# Side chains at the interface of a CheD minibinder

## The starting design and how it sits

The target is a probable chemoreceptor glutamine deamidase, CheD, from Fusobacteriota.

Target sequence: MTDTIKVGMADYKVGENPSKIITLGLGSCVGITIYDKGKKIGGMAHIMLPKNTNPEKRSLKFADVAIEEMIEELLKKGSRLSGLEAKIAGGSQMFAFSSSDEKKSIGYRNAVAVKQILKELKINLIAEDTGGKFGRTIELDLSTGELKIKTIGHGEKYI

Starting minibinder, 83 residues: MKVEEKIKELEKRKFKSNAEFADFFIQVLEEAKEEMGDGEDGLLDKFADFLKKNKDKLDNVRAFGEVSLVRLKRRLEYYLRRQ

Every structure and outcome here comes from computation, and none has been checked by experiment.

The binder lays helix 4 across the target. Its A63 rests on target M48, F64 and V67 on M9, V67 and V70 on G25, and K73 on I152, while E66 hydrogen-bonds to S28. Beside this helix, binder L10, K14, F15, F21 and L69 gather around the target loop from M94 to S98.

Each candidate makes one or more replacements in the best design so far and is compared with it.

## The binder's 14–15 loop and the start of helix 4

Does the candidate with K14->R and D59->E bind more tightly than the starting design?

Prediction: No, less tightly. Binder K14 lies against target A96, while D59 touches M48 and L49 and forms a salt bridge with K61. Both replacements preserve charge but lengthen the side chain, and the candidate has no reliable pose. Either could be responsible, and neither is kept.

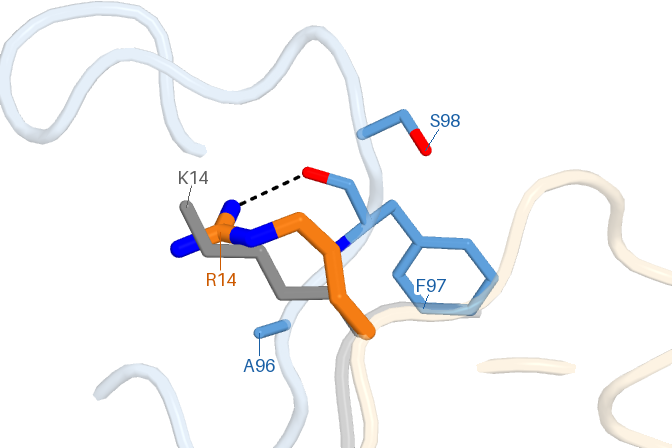
K14->R near target A96, F97 and S98, with the old side chain gray, the new one orange and target residues blue. Throughout, dashed lines are the polar contacts of just the one model drawn; the text follows the consensus of the predictions, so the two can differ.

Is N60->Q, in helix 4, a favourable replacement?

Prediction: Yes, favourable. Binder N60 only grazes target M48, whereas glutamine settles against it. The extra methylene probably supplies the reach to meet methionine while keeping a polar tip. Q60 is carried forward.

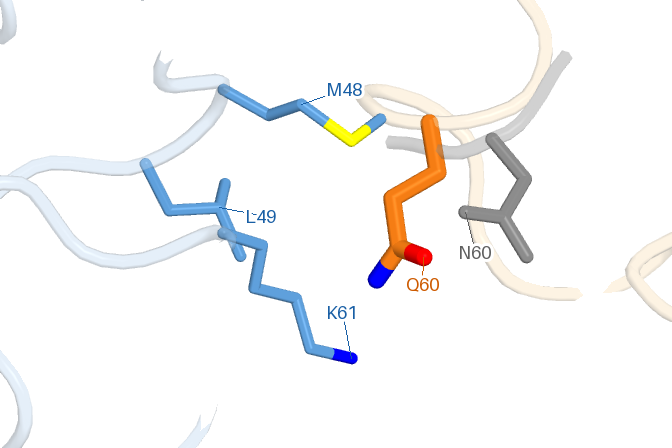
N60->Q beside target M48, L49 and K61.

## Around the target's F95 and F97

Do K14->F and F21->L together impair binding?

Prediction: Yes, severely. In the best design so far, binder K14 brushes target A96 and S98, and F21, in helix 2, lies against F95 and F97. The candidate cannot be placed with confidence. Leucine may leave a gap in this aromatic cluster, but the new ring at 14 could also be at fault.

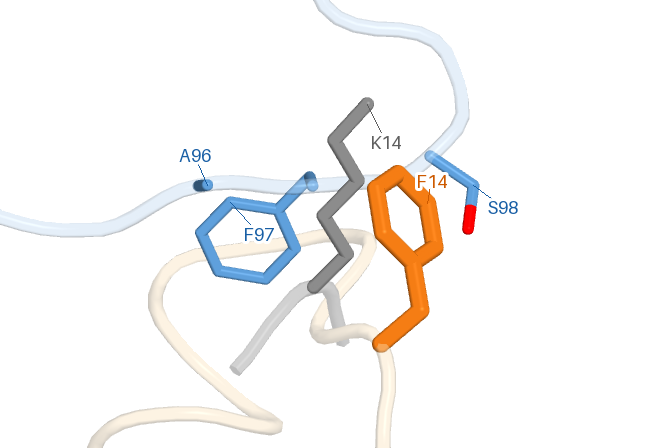
K14->F overlaid on the earlier design's pose, with target A96, F97 and S98.

Does R62->Q, in helix 4, make the binder hold more tightly?

Prediction: No, less tightly. Arginine and glutamine both contact target F97, so the contacts alone do not explain the loss. Arginine's longer, positively charged side chain may suit an aromatic face better. R62 stays.

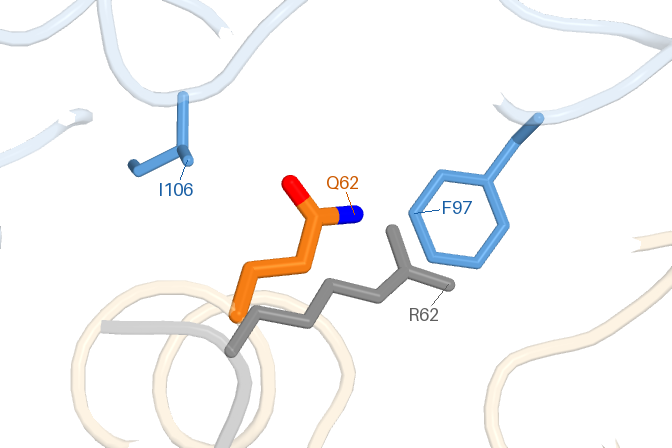
R62->Q with target F97 and I106.

Would you call F25->L, in helix 2, favourable?

Prediction: No, strongly unfavourable. Binder F25 makes only glancing contact with target F95, and leucine makes no lasting contact at all. That seems too little to account for so large a loss, so the ring may also brace the binder's own core behind the interface.

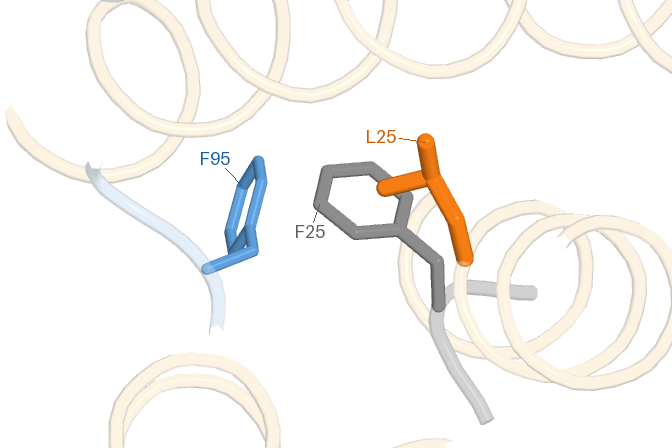
F25->L near target F95.

Is binding impaired by F15->L with K73->E?

Prediction: Yes, greatly. Binder F15 rests on target F97 and forms backbone-to-backbone hydrogen bonds with A96 and S98, while K73 leans on I152. With a ring removed at one site and a charge reversed at the other, no dependable pose emerges. The two effects cannot be separated, and both replacements are dropped.

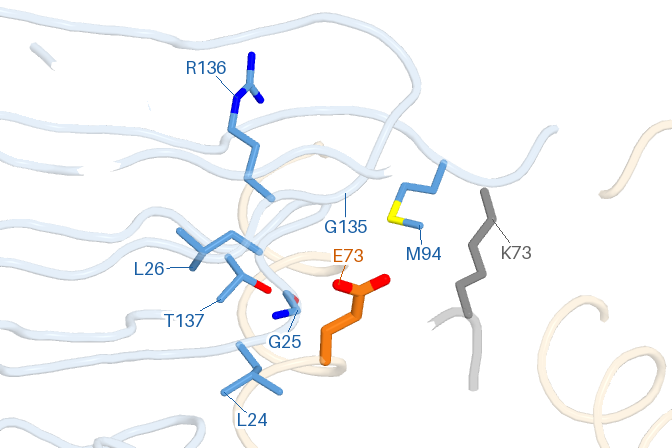
K73->E overlaid on the earlier design's pose, with target L24, G25, L26, M94, G135, R136 and T137.

## The face of helix 4

Does the L69->R candidate bind more tightly than the best design so far?

Prediction: No, far less tightly. Binder L69 nestles against target M94 and F95, both hydrophobic, and the arginine version finds no convincing position. The likely cost is burying a charged group where nothing compensates for its lost water.

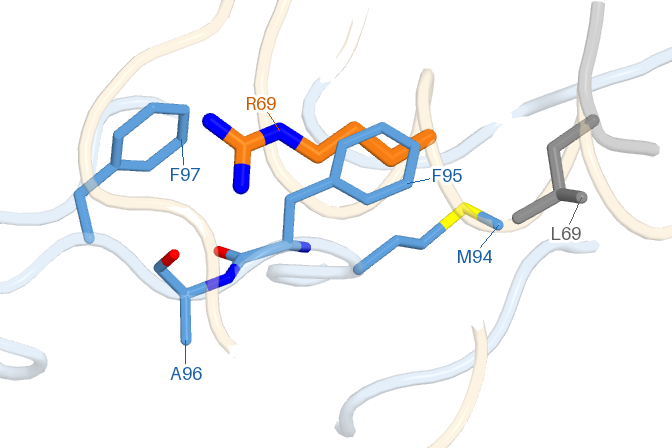
L69->R overlaid on the earlier design's pose, with target M94, F95, A96 and F97.

Is A63->F a favourable change?

Prediction: No, highly unfavourable. Binder A63 now lightly touches target M9, S28, C29 and M48, and with phenylalanine the binding arrangement becomes uncertain. Light contact need not mean spare room: a methyl group with so many neighbours probably occupies a space too small for a ring.

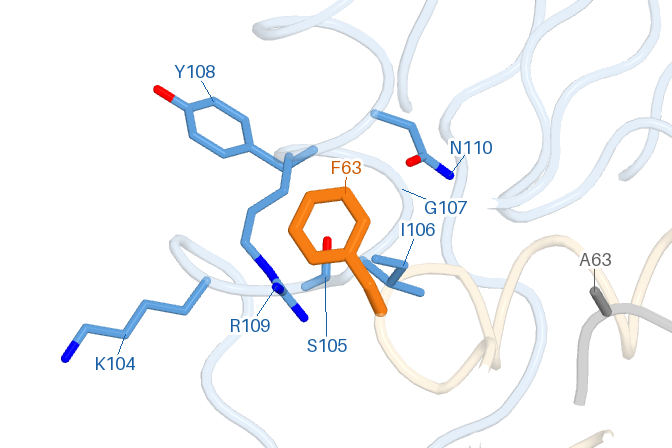
A63->F overlaid on the earlier design's pose, with the target stretch from K104 to N110.

Do R71->A and E77->S impair binding?

Prediction: No, binding is left about as it was. Binder R71 skims target L24 and E77 skims I152, and the shorter side chains lose those touches. These peripheral contacts appear to matter little here. With no gain, the pair is not kept.

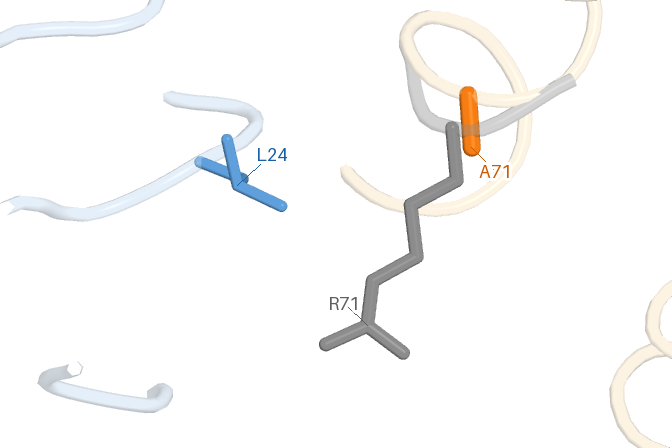
R71->A near target L24.

Does the binder grip more tightly with E66->L and V67->Q?

Prediction: No, much less tightly. Binder E66 fits against target G27, S28, M94 and F95 and hydrogen-bonds to both the backbone and side chain of S28. V67 sits on G25. Leucine cannot make those hydrogen bonds, and glutamine brings a longer, polar group against the glycine. The candidate lacks a trustworthy pose, and either replacement could explain that.

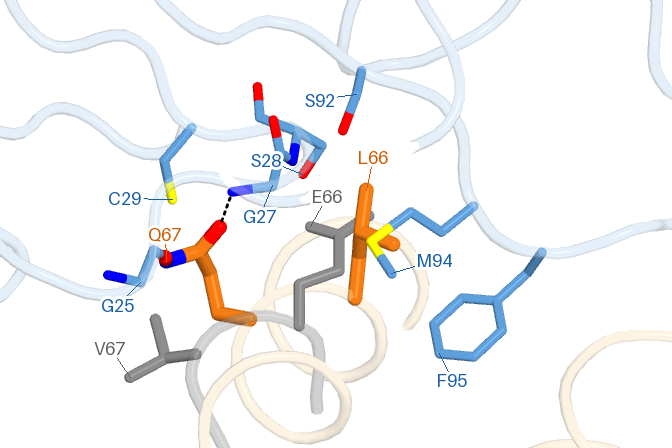
E66->L and V67->Q with target G25, G27, S28, C29, S92, M94 and F95.

## Binder residues facing the target's A96–S98 stretch

Is F15->Y favourable for binding?

Prediction: No, very unfavourable. Tyrosine adds only a hydroxyl, yet the model can no longer place the binder reliably. Binder F15 combines ring contact on target F97 with backbone bonds to A96 and S98. Its site seems to demand a precise nonpolar fit, perhaps because the ring holds the loop in position for those bonds.

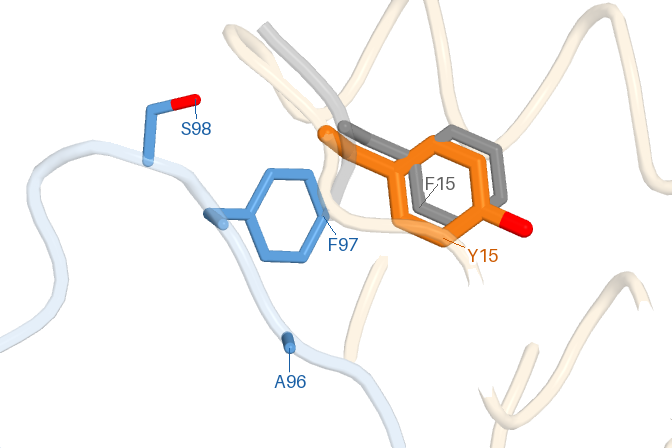
F15->Y overlaid on the earlier design's pose, with target A96, F97 and S98.

Does the combination of F15->H, F25->L, D59->E and R71->K impair binding?

Prediction: Yes, heavily. Histidine puts a smaller, polar ring where binder F15 meets target F97. The other replacements alter D59, which now lies on target I106, and the light touches of F25 on F95 and R71 on L24. No clear pose results. F25->L is already very damaging alone, so we learn little about the other three.

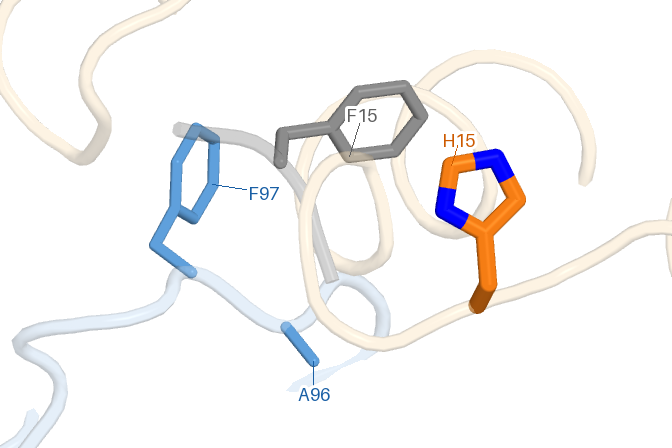
F15->H overlaid on the earlier design's pose, with target A96 and F97.

Does pairing D49->E with R62->Q give tighter binding?

Prediction: No, weaker binding. Binder position 49, in helix 3, has no persistent target contact with either acid, and position 62 again stays on target F97. The result echoes R62->Q alone, with no sign that E49 rescues it. The best design so far still carries only N60->Q.

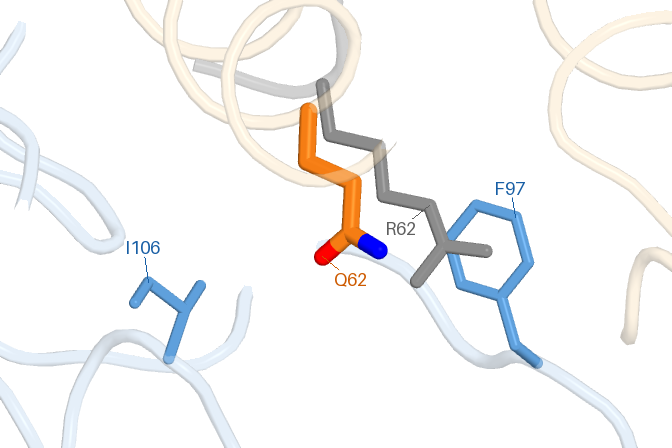
R62->Q with target F97 and I106.

## The binder's outer positions and the rim of the interface

Are E31->A and D38->E favourable together?

Prediction: Yes, favourable. Neither binder position, 31 in helix 2 or 38 in a loop, holds a contact with the target before or after. Elsewhere, binder V70 gains contact with target I152. Alanine suits helices and might subtly adjust the scaffold, but the contacts reveal no direct cause. Both replacements are carried forward.

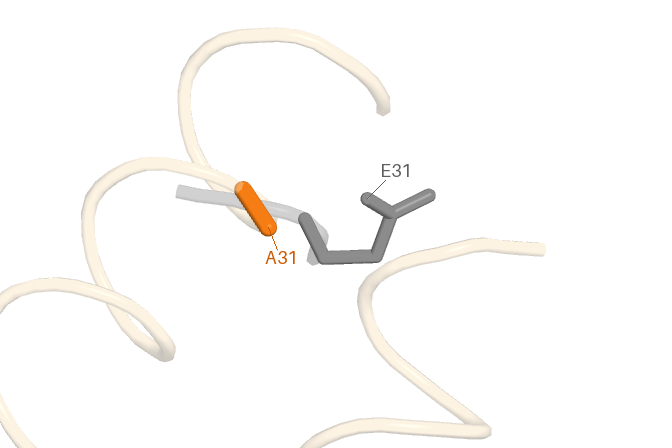
E31->A, with no target residue close enough to be drawn.

Do K14->R, N18->S, E40->D and Y78->F together impair binding?

Prediction: No, they improve it. Where binder K14 only brushes target A96 and S98, arginine lies firmly along A96, F97 and S98. Position 18 still grazes F97, and 40 and 78 remain off the interface.

Elsewhere, binder R62 gains contact with target I106, and A63 with M48. Binder K57 is no longer near the like charge of target K61, while D59 gives up its contact with I106 and a salt bridge with R109. All four replacements are kept, though none can be credited alone. Arginine at 14 is evidently acceptable in this setting, which casts some suspicion on D59->E in the first candidate.

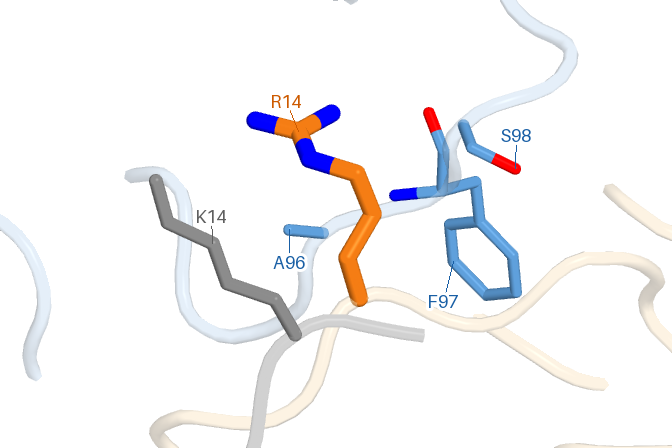
K14->R with target A96, F97 and S98.

Does the candidate with R14->K and A48->L bind more tightly than the best design so far?

Prediction: Yes, more tightly. The restored lysine keeps the contacts with target A96, F97 and S98, so these do not require arginine. Binder L48, in helix 3, makes no sustained target contact, just like the alanine before it, and may act through the binder's internal packing. Binder V67 gains target M9, while R62 leaves F97. Both replacements are kept, with their separate shares unknown.

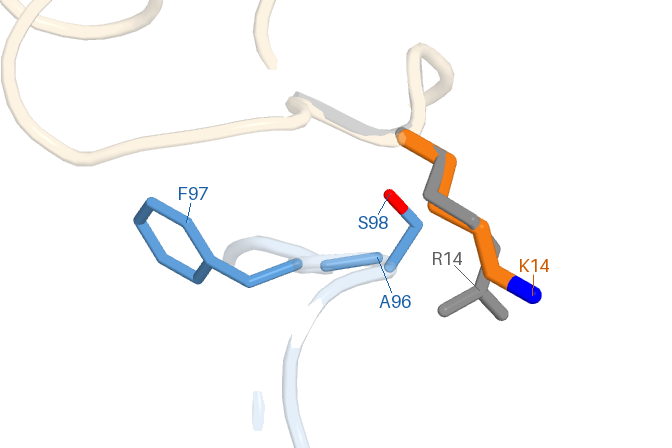
R14->K with target A96, F97 and S98.

## What the target wants from a binder

This last candidate is the best overall, predicted to bind far better than the start and with a confidently modelled interface. It carries N18->S, E31->A, D38->E, E40->D, A48->L, N60->Q and Y78->F, with lysine back at 14.

Final sequence: MKVEEKIKELEKRKFKSSAEFADFFIQVLEAAKEEMGEGDDGLLDKFLDFLKKNKDKLDQVRAFGEVSLVRLKRRLEFYLRRQ

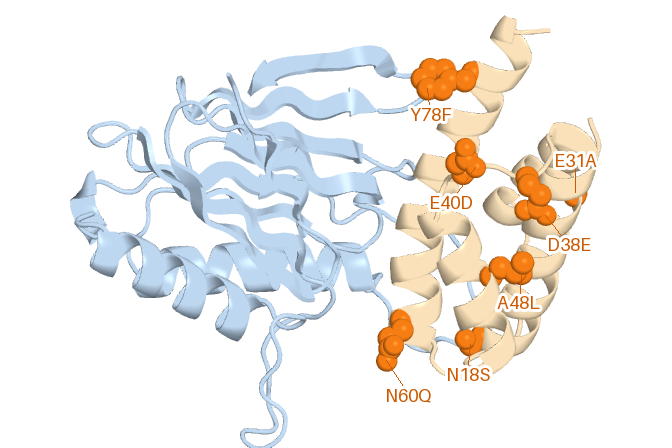
The final complex, with the target pale blue, the binder pale orange and side chains that differ from the start as orange spheres.

The predictions favour a hydrophobic cradle for the target's M94–F97 stretch, built from binder L10, F15, F21 and L69 and apparently supported by F25. Single replacements argue most clearly for phenylalanine at 15 and 25 and a nonpolar residue at 69. The binder's loop should keep its backbone bonds to target A96 and S98, with lysine or arginine at 14.

Along helix 4, they favour glutamine over asparagine at 60, arginine over glutamine at 62, and a small residue at 63 against target M48. E66, bonded to target S28, and V67, over M9, L24 and G25, are worth preserving, although they are only changed as a pair. Binder F64, V70 and K73 complete the face.

The changes to avoid are a hydroxyl on the ring at 15, a smaller side chain at 25, a positive charge at 69 and bulk at 63. Positions 71 and 77 appear tolerant, and further predicted gains may come from residues that never touch the target.